# A minibinder on the bS18 acetyltransferase: strand, helix and tail

The starting design is a 67-residue minibinder that lays a strand, a helix and a long C-terminal tail against the [ribosomal protein bS18]-alanine N-acetyltransferase of Staphylococcaceae.

Target sequence: MQLEDLNTVIKIEEEAFKDTTWTIEAYTRELVMNQFAHYFILEIDDEIVGYTGIWLVIDQCQITTVAIKKSMRGKGYSHLLMEHIKEFVRGQADTISLEVRVDNTPALTLYEKSGFNYGGVRKNYYGEGLDAHVMWVNIDE

Starting binder: MRLERRGDYLYLYYGENENGNPLLEMRFKDPESEESQRQLEEFIEYLDSLEEDGIPLPPPKARFAVV

Folding the sequences together gives this model.
Amino acid sequence: MQLEDLNTVIKIEEEAFKDTTWTIEAYTRELVMNQFAHYFILEIDDEIVGYTGIWLVIDQCQITTVAIKKSMRGKGYSHLLMEHIKEFVRGQADTISLEVRVDNTPALTLYEKSGFNYGGVRKNYYGEGLDAHVMWVNIDE
Amino acid sequence: MRLERRGDYLYLYYGENENGNPLLEMRFKDPESEESQRQLEEFIEYLDSLEEDGIPLPPPKARFAVV
Repeated sequence: MQLEDLNTVIKIEEEAFKDTTWTIEAYTRELVMNQFAHYFILEIDDEIVGYTGIWLVIDQCQITTVAIKKSMRGKGYSHLLMEHIKEFVRGQADTISLEVRVDNTPALTLYEKSGFNYGGVRKNYYGEGLDAHVMWVNIDE
Repeated sequence: MRLERRGDYLYLYYGENENGNPLLEMRFKDPESEESQRQLEEFIEYLDSLEEDGIPLPPPKARFAVV
């Protein structure tokens, strides 16, 4: 992901997450100033169709975002992003982890199919009565 | 911000949402090396810079993450 991609990334972000606080300024900080952040785009026929981001610190990888352009969902593209993350962190991190809303069935299905295991529930993480699943996967070297 | 050791893991808790819960929780199995301590210090410095400048922490929120 480069700075020149951010106008397109923000359009996908606002489509995917209606109450997002992730702005061009926030993404710019991640790309320019966070040595632990890695952001990836997926292009199909010269069109940005999705993106993902991670924080890789010490032995821990944490997924910060995964989004596919709404018109391009249901085509297996999110699986390509998940496989890319796994290959990128192989030999660098022991685990990949994330938090996800307990009612986000499409994301839960993706993570289960990608080999993630349930690691507990963080109550009220997204607000009163809005819990998060914690999910993780071990990465073999 | 707080650091908490639980068994073989070091936990980093950073920020606070409207419910008093941390915005970020990360767990590290091997935090003892000089390199690990350097990375942790520099990562916290980055997070502090976001807070100082009023930039929202990008929490791990895989909402409509795809299908």

Every structure and outcome here comes from prediction, with no measured affinity behind it.

The binder's third strand sets L24, M26 and F28 on a largely hydrophobic patch around target W55, V57 and I58, while binder E25 pairs with target R122. In the preceding loop, binder N17, N19 and N21 hydrogen-bond to the backbone of target N124 and Y125. The helix extends from the patch across target F36 to R29, and the tail runs past target W22 toward G74.

Each trial modifies the baseline, meaning the best design so far, and is judged against it.

## The tail and its approaches

Trial 1, E42->K + I55->L, is predicted to be tolerated, without any gain. On the helix, lysine still rests on target F36 but gives up the glutamate's hydrogen bond to target Q35. In the tail, leucine keeps target E25 and R29, leaving target A26 to binder P56. Most of the packing survives, which may be why little changes. Neither substitution is kept.

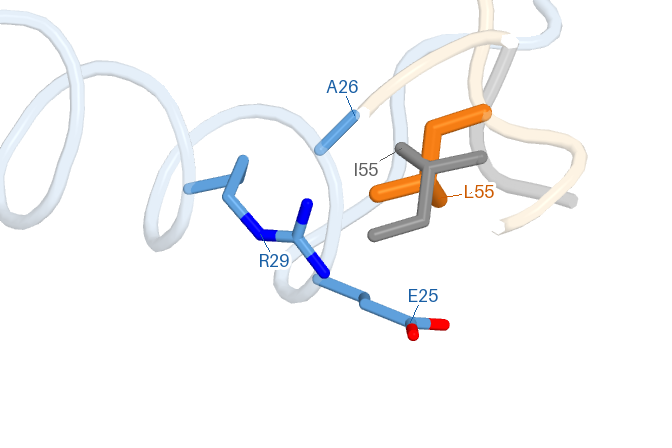
Binder I55->L beside target E25, A26 and R29, with the old side chain gray, the new one orange and target residues blue. These views use one predicted model apiece and draw its polar contacts as dashes; the text follows the consensus of the predictions, so the two can differ.

Trial 2, P60->A + A62->K, is predicted to stabilize the complex and becomes the baseline. Binder position 60 loses its packing on target Q62. Position 62 trades a backbone hydrogen bond to target N104 and packing on Y111 for a graze of target Y126. Meanwhile, the backbone of binder P56 gains a hydrogen bond to target W22, and binder P58 reaches target T64. Since the substituted residues mostly lose contacts, the benefit may come from the tail resettling, though neither substitution can be credited alone.

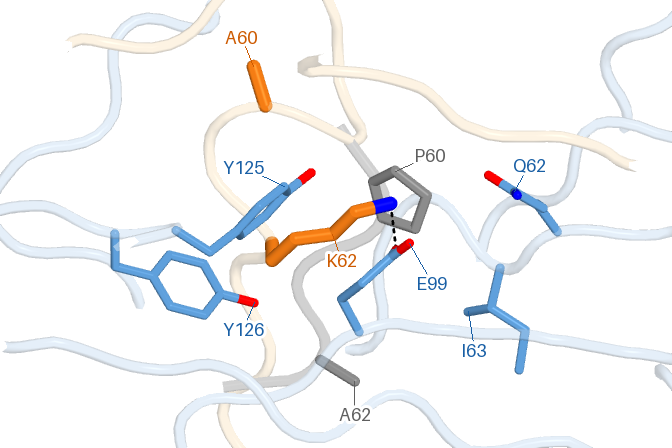
Binder A62->K and P60->A near target Q62, E99 and Y126, with the old binder laid onto the new pose.

With D30->N + K61->R in trial 3, predicted affinity is about the same, so the baseline stands. Binder D30 has no steady partner, whereas asparagine hydrogen-bonds to target D59. Arginine at 61 only brushes target Y126, as the lysine does. The backbone bond from binder E25 to target Q62 disappears, perhaps offsetting the gains.

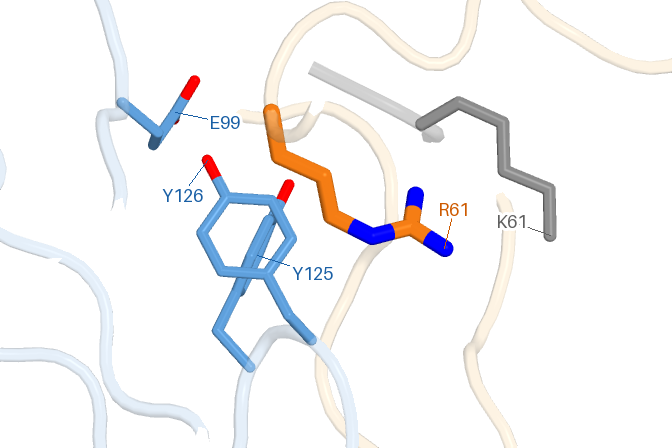
Binder K61->R near target E99, Y125 and Y126, with the old binder superposed on the new pose.

Trial 4, E25->D + P56->I, is disfavored by the calculation and dropped. Aspartate retains the salt bridge to target R122 and the backbone bond to Q62, but its shorter side chain leaves the negative charge close to target E99. Isoleucine at 56 packs against target T21 in place of the proline's backbone bond to W22. Either the repulsion or the lost bond could be responsible.

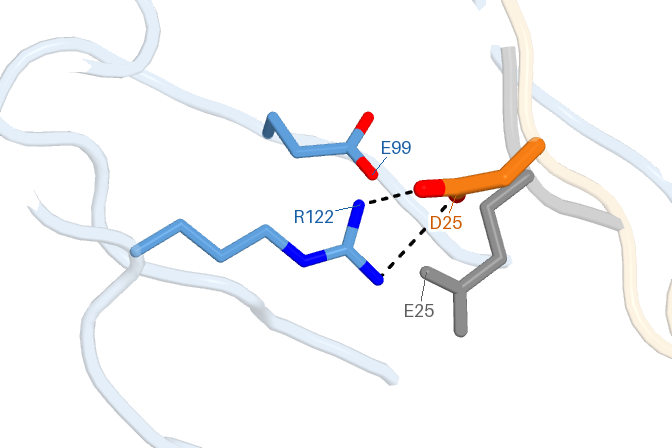
Binder E25->D with target E99 and R122.

In trial 5, K62->M + R63->Q leaves the design about as likely to bind, by the model, and is not adopted. Methionine settles on target Y126, which the lysine only skims. Glutamine loses the arginine's salt bridge to target E13 and most of its contact with F17. The effects may cancel, or both may be small.

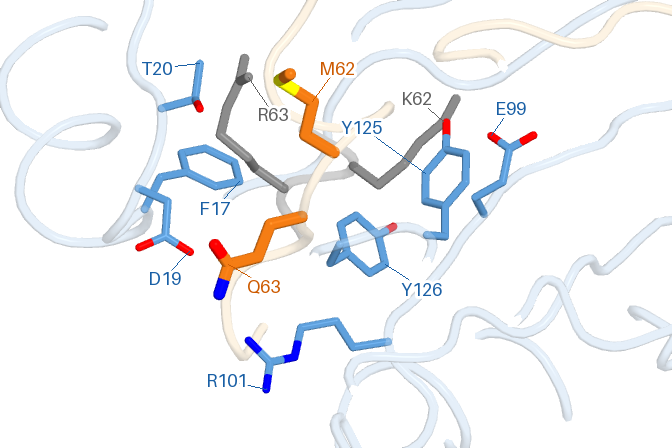
Binder R63->Q and K62->M among target F17, D19, R101 and Y126.

Trial 6 tries K61->R + K62->R, and the calculation is indifferent. Both lysines lie at the fringe of target Y126. Binder R61 instead forms a salt bridge with target E13 and lies against T20 and W22, while binder R62 meets the like-charged target R101. An attraction thus arrives with a probable repulsion, and the baseline keeps its lysines.

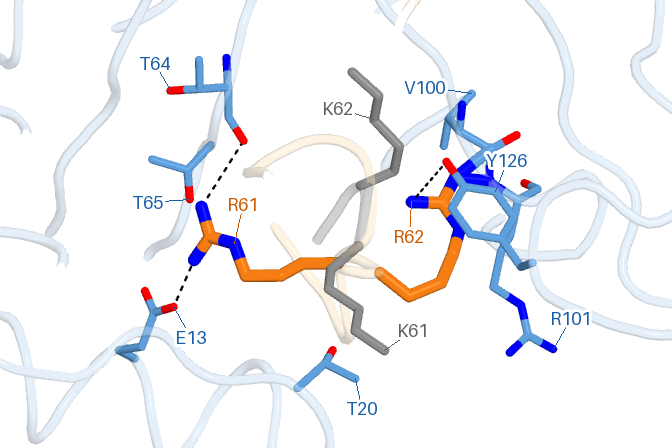
Binder K61->R and K62->R among target E13, T20, R101 and Y126.

## Strand and helix over the hydrophobic patch

Trial 7, L24->N + Q39->I, is predicted to be severely damaging and is discarded. Binder L24 covers target W55, whereas asparagine hydrogen-bonds to target Y125. Isoleucine at 39 preserves the packing on target F36 and I58, but its side chain cannot replace the glutamine's hydrogen bond to the I58 backbone. Binder N19, L23 and K29 also lose their original hydrogen bonds. Binder Y14 picks up target W55, apparently without making up the difference.

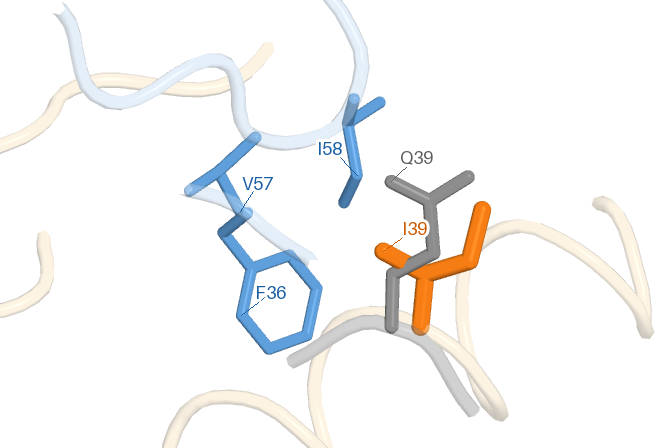
Binder Q39->I against target F36, V57 and I58.

For E25->W + F28->I, trial 8, predicted affinity is far lower, and the pair is dropped. Tryptophan contacts target W55 and Q62 but forfeits the salt bridge to R122, and binder L24 comes off target W55. Isoleucine at 28 holds target V57 and I58 without reaching Q60 as the phenylalanine does. Added bulk seems a poor exchange for the charge pair and the original fit.

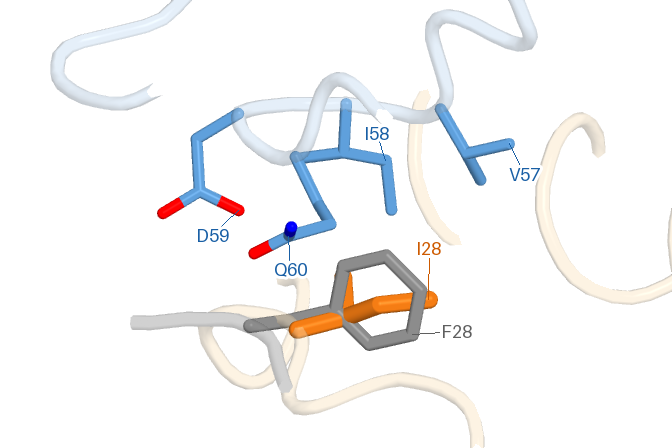
Binder F28->I beside target V57, I58, D59 and Q60.

Trial 9, K29->Y + L40->V, makes the design less likely to bind, by the model, and is set aside. Position 29 keeps its backbone bond to target D59, and position 40 remains in marginal contact with target I58. The contacts do not explain this loss.

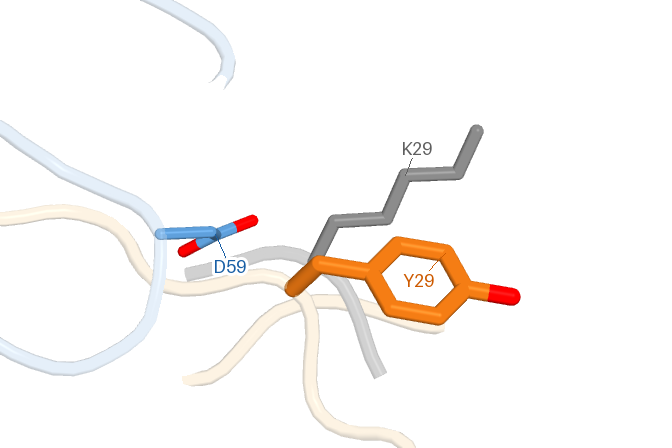
Binder K29->Y next to target D59.

F43->K + P56->T, in trial 10, is predicted to destabilize the complex greatly and is rejected. The binder can no longer be placed reliably, so there are no new contacts to read. In the baseline, binder F43 nests among target F36, W55 and V57, and binder P56 bonds through its backbone to target W22. Burying a lysine among those nonpolar side chains is a plausible cause, although the threonine may contribute.

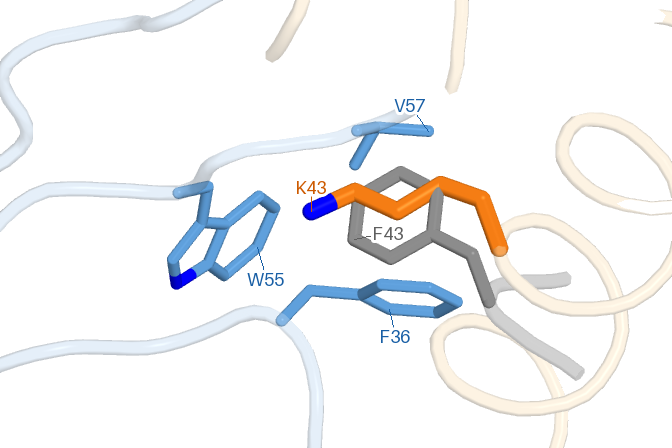
Binder F43->K with target F36, W55 and V57.

## The loops flanking the strand

Trial 11, P22->V + P31->A, is predicted to be advantageous, and both substitutions join the baseline. Valine, like the proline, makes only glancing contact with target R122 and Y125. Position 31 goes from no steady contact to a light touch on target I58. The clearer changes lie between them: binder M26 packs against target Q60, while binder R27 forms a salt bridge with target D94 and binder K29 leans on that same aspartate. Proline restricts the backbone, so removing one from each end may let the strand seat better.

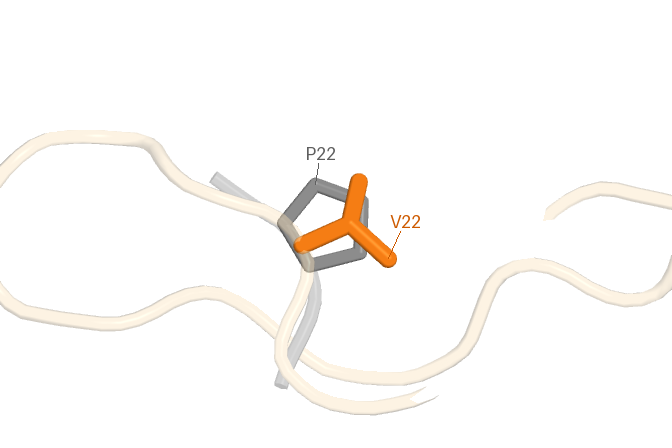
Binder P22->V, with no target residue close enough to draw.

The calculation strongly disfavors trial 12, N21->V + E25->T, which is not kept. Valine lies on target Y125 but lacks the amide that bonds to the backbone of target K123 and N124. Threonine loses both the salt bridge to target R122 and the backbone bond to Q62. The binder shifts, and its N17 and N19 lose their hydrogen bonds too, suggesting that these polar contacts hold the strand in register together.

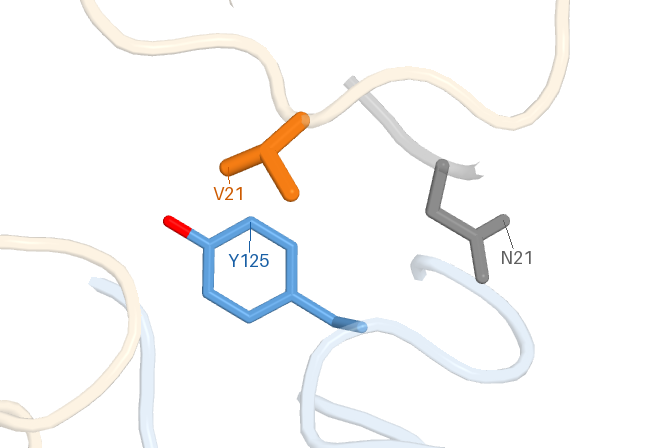
Binder N21->V near target Y125, with the old binder laid onto the new pose.

## Along the helix, tail and strand

Trial 13, L50->D + P58->E, lowers predicted affinity and leaves the baseline unchanged. Aspartate turns the leucine's packing on target R29 into a salt bridge, but binder D53 and I55 stop packing on that arginine. Glutamate finds no steady partner where the proline fits against target W22, W55 and T64, and binder P56 loses its bond to target W22. The new charge pair apparently cannot repay these losses.

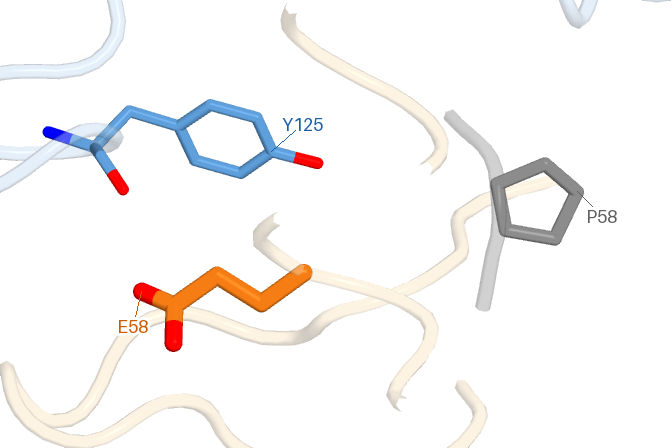
Binder P58->E near target Y125, with the old binder superposed on the new pose.

With S36->L + K62->D in trial 14, the design is much less likely to bind, by the model, and is dropped. Leucine sits on target I58 as the serine does. Aspartate engages more than the loosely placed lysine, hydrogen-bonding to target T20 and N104 and packing on R101 and Y126. However, binder R27 and K29 leave target D94, and binder D30 loses a backbone bond to target D59. The cost may lie at that end of the strand, though which substitution causes it is unclear.

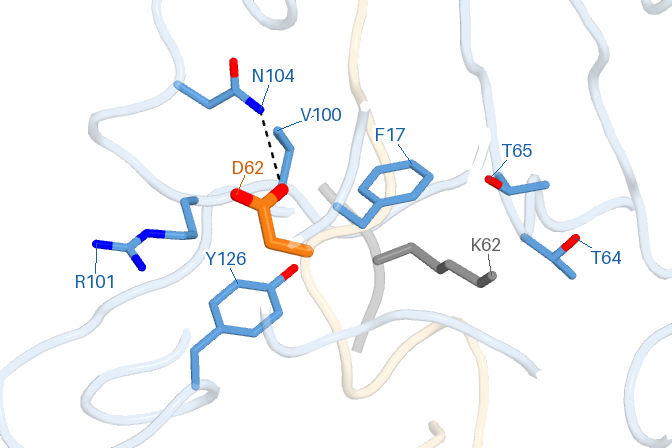
Binder K62->D among target F17, R101, N104 and Y126.

Trial 15, E25->T + A65->R, is predicted to be highly damaging and is not carried forward. Threonine again gives up the bonds to target R122 and Q62, and binder N19 and R27 lose their partners. Alanine at 65 lightly touches target A16, F17, V66 and A67, whereas arginine brings positive charge near target K18. Both threonine variants fare badly, which implicates position 25 without isolating it.

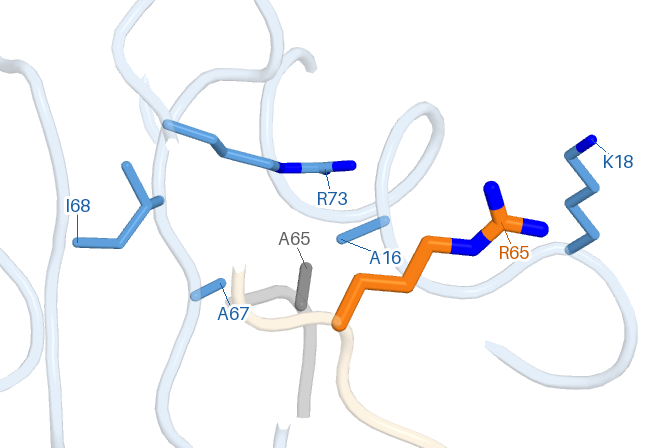
Binder A65->R near target A16, K18, A67 and R73.

Trial 16, E25->F + F28->Y, is predicted to destabilize the complex sharply and is rejected. Phenylalanine at 25 abandons target R122 and Q62 for S97 and V134. Tyrosine at 28 keeps none of the packing on target V57, I58 and Q60. The pose shifts, and binder N17 and N19 lose their hydrogen bonds. The missing charge, a hydroxyl ill suited to the patch, or both could drive the movement.

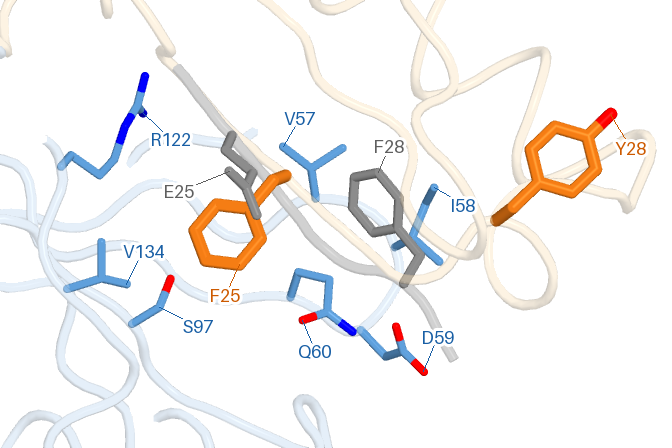
Binder E25->F and F28->Y with target V57, I58, Q60, S97, R122 and V134.

## What the target surface asks for

The best design overall carries P22->V + P31->A + P60->A + A62->K, from trials 2 and 11. Its predicted affinity is higher than that of the starting design, and its interface is modelled with confidence.

Final binder: MRLERRGDYLYLYYGENENGNVLLEMRFKDAESEESQRQLEEFIEYLDSLEEDGIPLPPAKKRFAVV

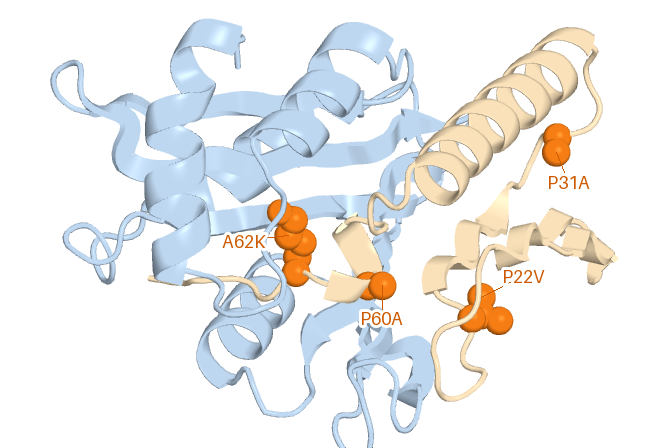
The whole final complex, with the target pale blue, the binder pale orange and side chains that differ from the start as orange spheres.

Because the substitutions come in pairs, preferences at single positions are inferences. The predictions favor a hydrophobic center, with binder L24, M26, F28, F43 and L47 covering target F36, W55, V57 and I58, and binder P58 tucked against target W22 and W55. Around it they favor well-placed polar groups: asparagines at binder 17, 19 and 21 for the target backbone from K123 to Y125, glutamine at 39 for the backbone of target I58, and arginine at 27 for target D94. Glutamate at binder 25, facing target R122, has the most consistent support, since every pair that replaces it is disfavored, even with aspartate.

The predictions argue against putting charged or polar side chains on the hydrophobic patch, and against swapping hydrogen-bonding amides for aliphatic groups. Binder positions 42, 55 and 61 to 63 accept some variation, although the pair containing aspartate at 62 fares badly. Both favored pairs remove loop prolines that make little or modest contact, so the calculation points toward preserving the anchors and adjusting the backbone beside them.